Biochemist: The target is a DUF306 domain-containing protein from Tsukamurella: MTVRGARFAAALLVGAGVLASAQVASAAPVPLVGTQWRFEASGFARTAPMKYAGAPAFFSIKGAGGGGNDGCNVFGMTTVVRGETVTFSGMVSTMRACIRPGASAQFRAAFTGERTVRVTGDRLRVSDGPRAYWDFVAAAPSKR

The starting design is an 89-residue minibinder: GRIITVRIRIRSPSGKVLRIRVELSDEGDLRIFDDDTGEEIPESSTIGTRVAPLVLWLLADKQSLDDLPDEPTDVVLELMDDEPVEDEV

In silico complex, binder last:
């Protein structure tokens, strides 16, 4: 009488479900403006993320302006923050030849037009409506 | 005090070039000028909001400001999006 094995699977699933619930308790979100954001992944809604595989890429918003390093070139841009949206425009960039231009392009795709932004803990999601997203984690700022 | 100077040429897709001089003081003050006219460009302007963060990120790739040469550093940038760089101050 071994068909009772279904009971063991149910118990394991309950345990996994409890663990998933426990992860919602977090500290207050870090600020959107002034935080150095390191790129981790992007993708389309309801798909597995496309992990970023380039050299470390970062951006920050410093009021009406922002900028970063796309893993190859440094850049600056205009940022207009309104509640949970940011409009990115006017990017200017250095023009070094890149070893992984596709990775840098994956990162830069976040920074055009109007985006929805949401910070949860130390993580930022930038979204193009329900269609696309770019995910970042807060990083320690560079010393100057 | 020491002042780090970066000269920046921003090329538009049409081939027009805007020449900018950025000065960073020992106290961390950043000032932006049109290099042709000598007029100061406010950090709050369209050009200033793009150039100031870029320069700070460019300098963050250095280990120390003391590693930069005393003569001006030339940087060439390209406009990448839908908003043109102004030709005049």
């Amino acid at each position: 009488m071994t068909v009772r094995g279904a009971r063991f699977a149910a118990a394991l699933l309950v345990g996994a479900g409890v663990l998933a619930s426990a992860q919602v308790a977090s500290a207050a979100p870090v600020p959107l403006v002034g935080t150095q954001w390191r790129f981790e992944a992007s993708g389309f809604a309801r798909t597995a993320p496309m992990k970023y595989a380039g050299a470390p890429a970062f951006f920050s918003i410093k009021g009406a302006g922002g900028g970063g390093n796309d893993g190859c070139n440094v850049f600056g841009m205009t940022t207009v923050v309104r509640g949970e949206t940011v409009t990115f425009s006017g990017m200017v960039s250095t023009m070094r030849a890149c070893i992984r231009p596709g990775a840098s392009a994956q990162f830069r795709a976040a920074f055009t037009g109007e985006r929805t932004v949401r910070v949860t803990g130390d993580r930022l999601r930038v979204s193009d409506g329900p269609r696309a997203y770019w995910d970042f984690v807060a990083a320690a700022p560079s010393k100057r | 005090g020491r002042i780090i100077t970066v000269r920046i040429r921003i090329r538009s897709p049409s081939g027009k070039v805007l020449r900018i001089r950025v000065e960073l003081s020992d106290e961390g003050d950043l000032r932006i000028f049109d290099d042709d006219t000598g007029e100061e460009i406010p950090e709050s302007s369209t050009i200033g909001t793009r150039v100031a963060p870029l320069v700070l990120w460019l300098l963050a790739d250095k280990q120390s400001l003391d590693d930069l040469p005393d003569e001006p550093t030339d940087v060439v940038l390209e406009l990448m999006d839908d908003e043109p760089v102004e030709d005049e101050v």

How does it sit on the target?

Structural biologist: Every structure and binding effect here is computed, not measured. The binder's first helix lies across the target's strands, with Arg50 near target Thr78, Leu54 and Trp57 around target Val74, and Asp61 at target Asn69. The binder's fourth strand and the loop after it run alongside the target loop from Gly90 to Met95.

Biochemist: Take L54S. Binder Leu54, in the helix, rests on target Val74, Phe75, Gly76 and Val92. What is the predicted consequence for binding?

Structural biologist: Decline. The mutant cannot be placed reliably on the target. Serine is probably too small and polar to cover that hydrophobic patch. The starting sequence remains the working design.

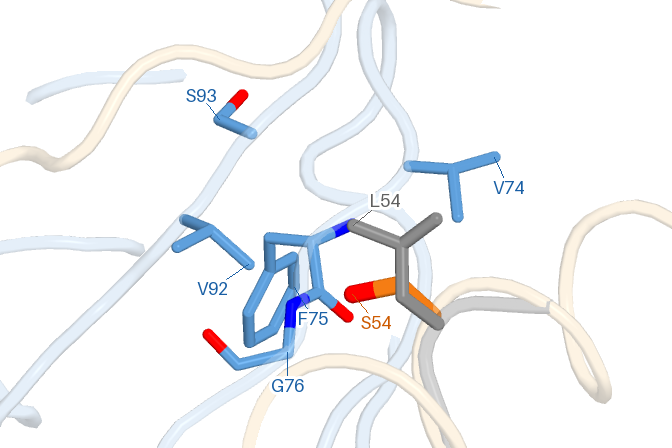
L54S, with the old side chain gray, the new one orange, and target Val74, Phe75, Gly76, Val92 and Ser93 blue. In every panel, a dashed line is a polar contact in that particular model; the discussion ignores those that don't recur across predictions.

Biochemist: Binder Glu78, in the fourth strand, pairs its backbone with target Ser93 and leans on Met95. Say we made E78V: predicted gain, loss, or no real change?

Structural biologist: A large loss, with no dependable binding position. Valine suits strands and keeps the same backbone groups, so the side chain seems to matter, perhaps for its reach toward target Met95.

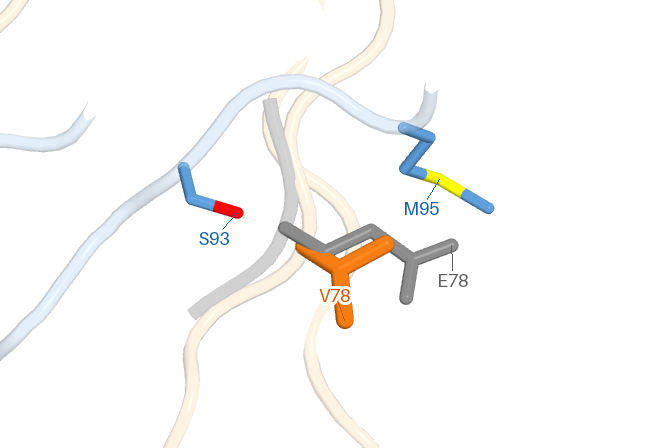
E78V beside target Ser93 and Met95.

Biochemist: In the binder's helix, Arg50 lies against target Met77 and Gly90, and hydrogen-bonds to Thr78 and the Gly90 backbone. Would R50I beat the working design?

Structural biologist: Probably not; it is predicted to fall far short, and its placement is uncertain. Isoleucine is shorter, and its side chain cannot donate hydrogen bonds, which may leave this end of the helix unanchored.

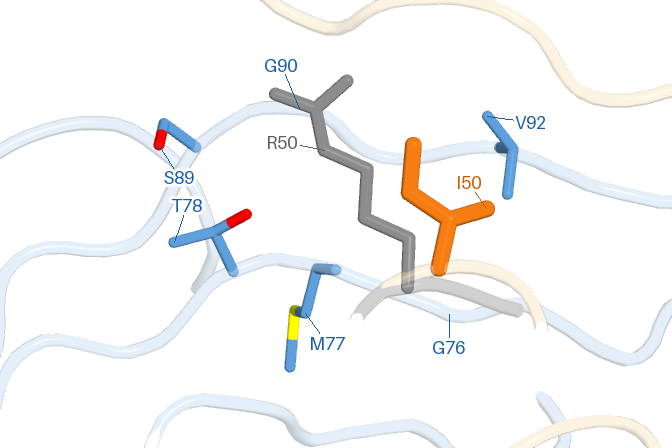
R50I overlaid on the earlier pose, near target Met77, Thr78 and Gly90.

Biochemist: Binder Trp57 spreads from the helix over target Gln36, Phe58, Phe59, Gly67 to Asn69, and Val74, hydrogen-bonding to Ser60 and the Gly67 backbone. Is W57R expected to bind worse, better or about equally?

Structural biologist: Far worse. No trustworthy complex emerges. Glycines leave a flat surface that suits an indole ring, and arginine's charged group may fit it poorly in this design.

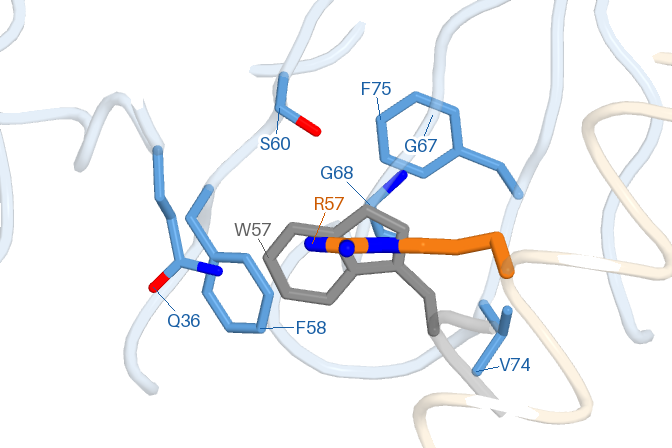
W57R among target Gln36, Phe58, Ser60, Gly67, Gly68 and Val74.

Biochemist: R50Y puts tyrosine where the binder's arginine hydrogen-bonds to target Thr78 and Gly90. Briefly, what is the expected effect?

Structural biologist: It is expected to diminish binding greatly, and the docking is unresolved. Tyrosine can hydrogen-bond, but one hydroxyl on a rigid ring probably cannot replace several donors on a flexible chain.

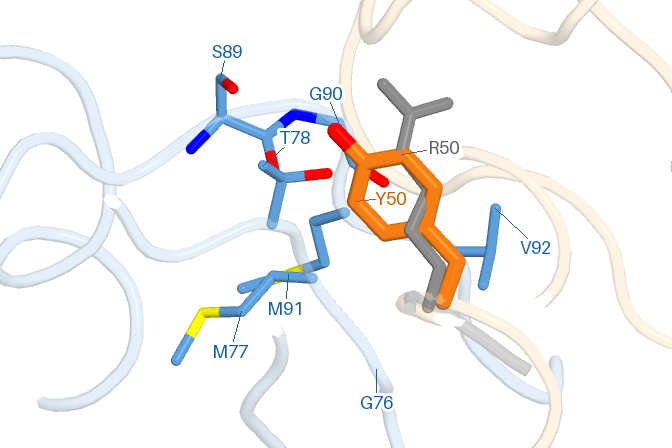
R50Y overlaid on the earlier pose, near target Met77, Thr78, Gly90 and Met91.

Biochemist: Binder Leu79, in the fourth strand, only grazes target Gly90, Met91 and Val92. Give me a verdict on the predicted consequence of L79S.

Structural biologist: Improvement, and a large one. Ser79 just brushes target Met91 and Val92, while binder Val76 gains contact with target Met95. Removing a bulky group that contributed little may let the strand settle against the loop, though the contacts hardly explain so large an effect. L79S joins the working design.

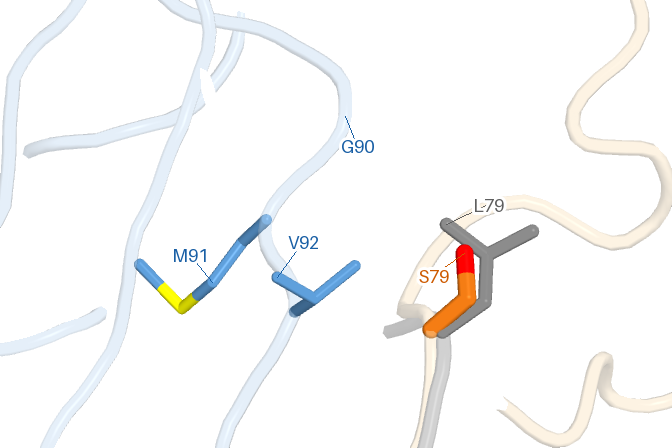
L79S beside target Gly90, Met91 and Val92.

Biochemist: Binder Thr46, in the helix, scarcely reaches target Thr78. If we added T46Y, would you predict gain, loss, or no real change?

Structural biologist: Loss. The tyrosine finds no lasting partner, and the binder shifts. Its Thr49 trades target Ala64 for a hydrogen bond to Thr78, its Leu54 trades target Val74 for Ser93, its Arg50 gains target Val92, and its Leu77 loses target Ser93. The ring may push the helix into a poorer seat.

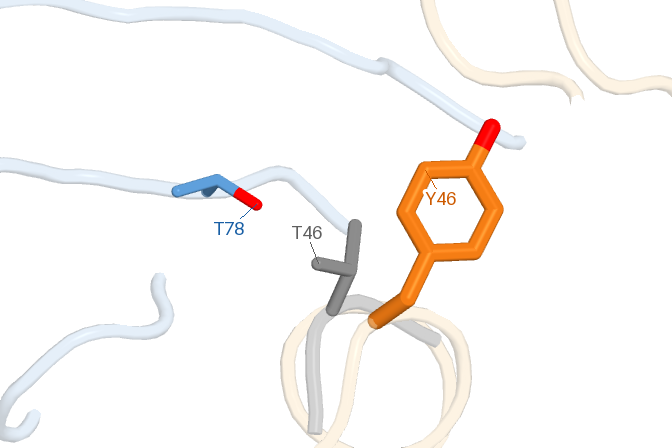
T46Y near target Thr78.

Biochemist: W57K removes the binder ring that covers target Phe58, Gly67, Gly68 and their neighbours. Assuming it were built, would it beat the working design?

Structural biologist: Probably not; they are predicted to be about even. Lys57 touches only target Gly68 and Val74. Binder Thr49 gains a hydrogen bond to target Thr78, and binder Val75 meets target Ser93 and Thr94. Meanwhile, binder Leu54, Asp61 and Leu77 lose their links to target Val74, Asn69 and Ser93, respectively. The gains may offset the losses, so the ring is not indispensable. Arginine fared much worse, but without L79S, which clouds the comparison. The working design keeps Trp57.

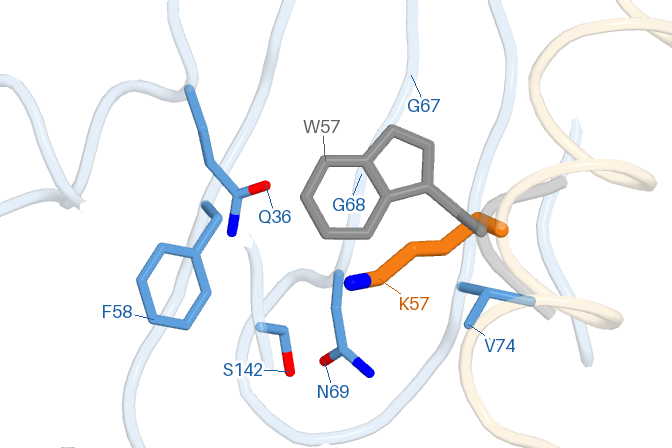
W57K among target Gln36, Phe58, Gly67, Gly68, Asn69 and Val74.

Biochemist: L54N replaces the binder leucine lying on target Val74, Phe75, Gly76 and Val92. Is that mutant predicted to bind worse, better or much the same?

Structural biologist: Much worse, with no clear seat on the target. Asparagine is close to leucine in size, so its polarity is the likely problem: burying an amide without hydrogen-bond partners is costly.

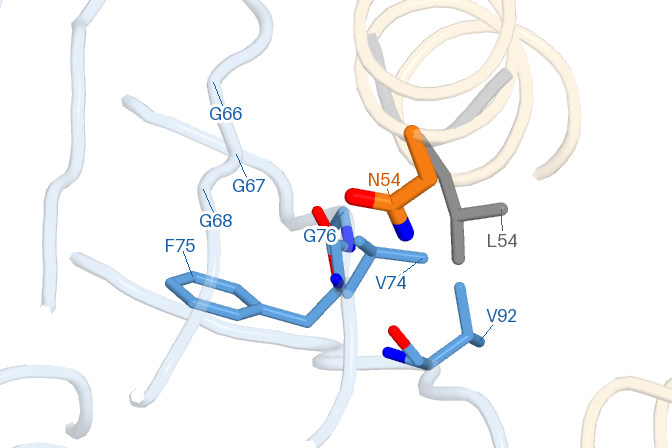
L54N overlaid on the earlier pose, near target Val74, Phe75, Gly76 and Val92.

Biochemist: L54W puts tryptophan in place of that same leucine, over target Phe75 and Val92. What is the short answer on its expected effect?

Structural biologist: It is expected to weaken binding sharply, and the modelled complex is unreliable. Hydrophobicity alone seems insufficient; the ring is probably too large for the space.

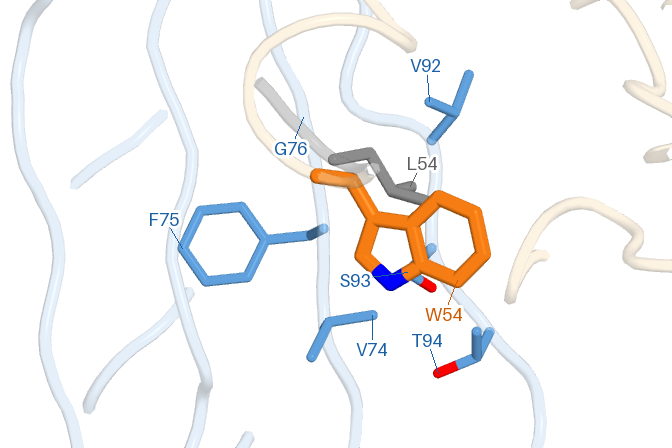
L54W overlaid on the earlier pose, near target Val74, Phe75, Val92 and Thr94.

Biochemist: In the working design, the helix's Asp61 hydrogen-bonds to target Asn69 and forms a salt bridge with target Arg96. A verdict on the prediction on D61L?

Structural biologist: Decline, a steep one. The binder's position becomes doubtful. Leucine can make neither interaction, which suggests this polar edge of the site needs a polar partner.

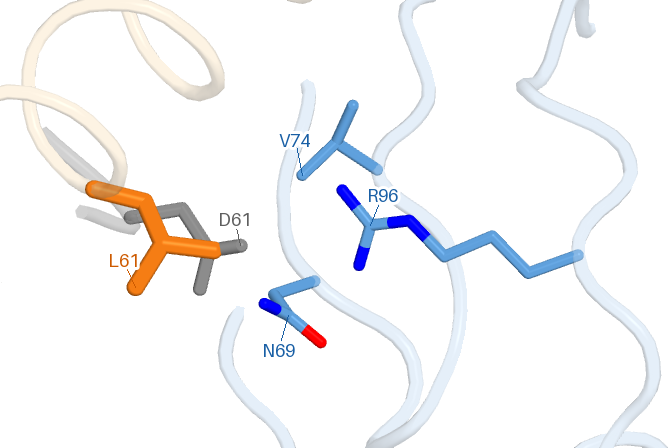
D61L overlaid on the earlier pose, near target Asn69, Val74 and Arg96.

Biochemist: Binder Arg50 still lies along target Met77, Thr78 and Gly90, hydrogen-bonding to the latter two. Say we introduced R50H: gain, loss, or no real change?

Structural biologist: A heavy predicted loss, without a convincing arrangement. Histidine is shorter and mostly neutral, and probably cannot span both partners.

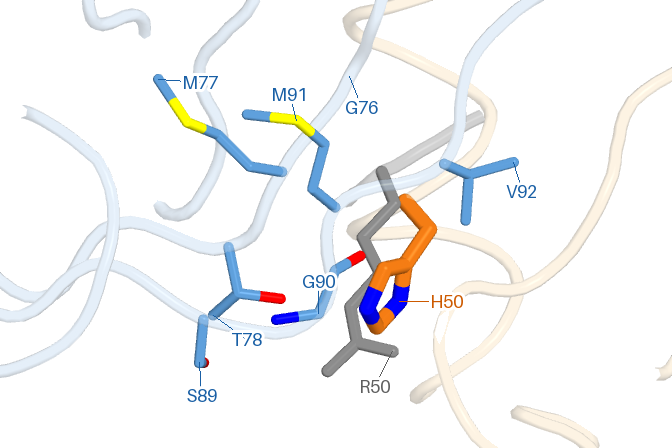
R50H beside target Met77, Thr78, Ser89 and Gly90.

Biochemist: R50E reverses the charge of that binder residue facing target Thr78 and Gly90. Would it outperform the working design?

Structural biologist: Probably not; it is computed to trail far behind, and I cannot say where it sits. Glutamate accepts hydrogen bonds where arginine donates them, a likely mismatch for the backbone carbonyl of target Gly90.

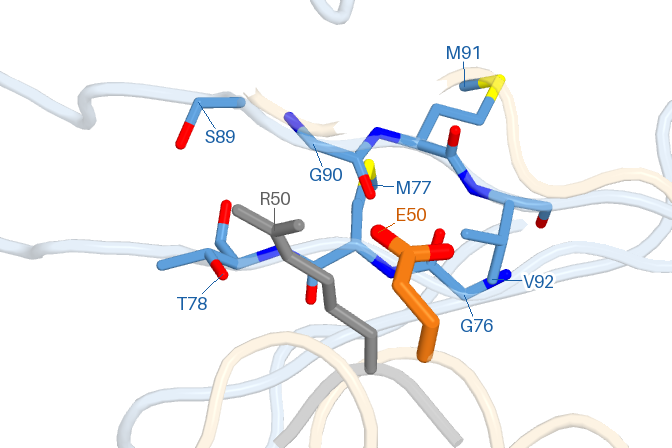
R50E overlaid on the earlier pose, near target Met77, Thr78 and Gly90.

Biochemist: Binder Ser79 makes only glancing contact with target Met91 and Val92. Is S79W expected to bind worse, better or about equally?

Structural biologist: Far worse. Trp79 does rest on target Val92, and binder Met80 gains target Ser93, but binder Arg50 loses its hydrogen bond to the target Gly90 backbone. As with leucine, bulk here may disturb the surrounding fit by more than any added contact repays.

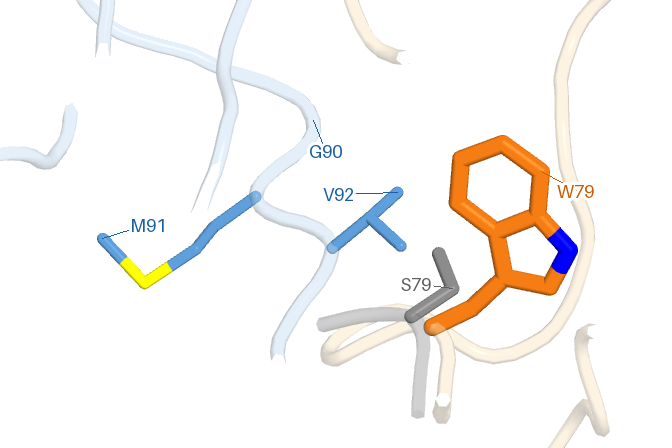
S79W beside target Gly90, Met91 and Val92.

Biochemist: E78D shortens the binder glutamate that pairs with target Ser93 and lies against Met95. In brief, what effect is expected?

Structural biologist: It is expected to reduce binding greatly, leaving no credible placement. Aspartate keeps the charge, so charge alone is not enough. Together with valine, this points to side-chain length, although aspartate's poor fit in strands may also contribute.

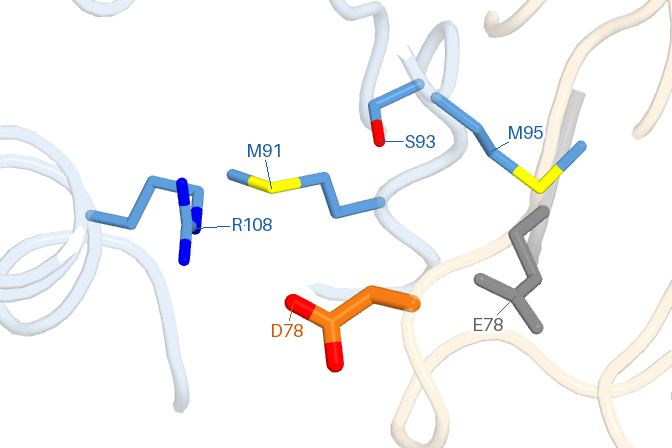
E78D overlaid on the earlier pose, near target Met91, Ser93, Met95 and Arg108.

Biochemist: Consider L54S with Ser79 now present. The binder leucine still covers target Val74, Phe75, Gly76 and Val92. The predicted consequence?

Structural biologist: Decline, this time a large one. Again no reliable complex is predicted. The change in the strand apparently cannot make up for uncovering the hydrophobic patch.

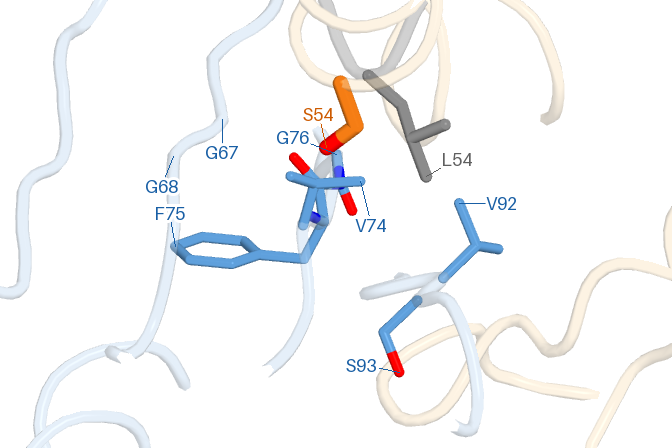
L54S overlaid on the earlier pose, near target Val74, Phe75, Gly76 and Val92.

Biochemist: Binder Leu77, in the fourth strand, sits against target Ser93 and Thr94. Suppose we made L77V: predicted gain, loss, or no real change?

Structural biologist: Gain. Val77 keeps both contacts, and binder Thr49 adds a hydrogen bond to target Thr78. Valine branches close to the backbone and favors strands, so it may steady this segment against the target loop. L77V joins L79S in the working design.

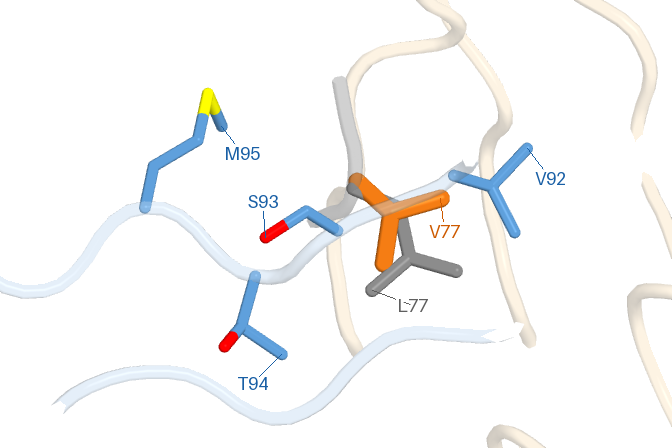
L77V beside target Val92, Ser93, Thr94 and Met95.

Biochemist: Binder Asp61 now holds only its salt bridge to target Arg96. Assuming D61E were built, would it beat the working design?

Structural biologist: Most likely, yes; binding is predicted to improve. Glu61 keeps the salt bridge, hydrogen-bonds to target Asn69 and rests on target Val74, although binder Leu54 loses touch with that valine. The extra methylene probably lets the acid reach both polar partners. D61E is carried forward.

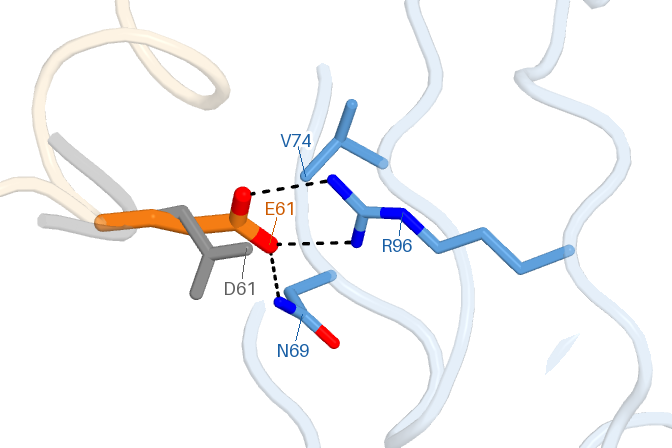
D61E beside target Asn69, Val74 and Arg96.

Biochemist: Which design comes out best overall?

Structural biologist: L77V+L79S+D61E, which has a confidently modelled interface and is predicted to bind far better than the start: GRIITVRIRIRSPSGKVLRIRVELSDEGDLRIFDDDTGEEIPESSTIGTRVAPLVLWLLAEKQSLDDLPDEPTDVVVESMDDEPVEDEV

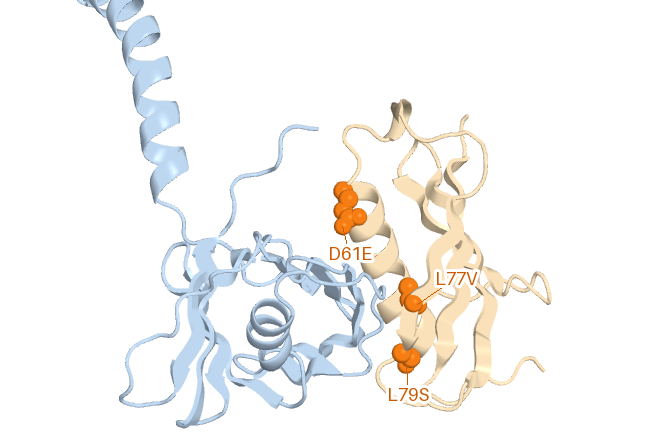
The whole final complex, with the target pale blue, the binder pale orange, and the L77V+L79S+D61E side chains as orange spheres.

Biochemist: So what does this target want from a binder?

Structural biologist: The predictions favor a helix across its strands and a strand paired with its loop. On the binder's helix, they favor arginine at 50 to hydrogen-bond with target Thr78 and Gly90, leucine at 54 to cover target Phe75 and Val92, and glutamate at 61 to reach target Asn69 and Arg96. Tryptophan at 57 covers the glycine-rich surface, though lysine comes out even in one background.

On the binder's strand, they favor valine at 77, full-length glutamate at 78 and a small serine at 79, with the backbones of binder Glu78 and Met80 pairing with target Ser93 and Met91.

They disfavor bulky rings at binder positions 46 and 79, polar or oversized residues at 54, arginine at 57, shorter side chains at 78, a hydrophobic residue at 61, and every replacement examined for Arg50.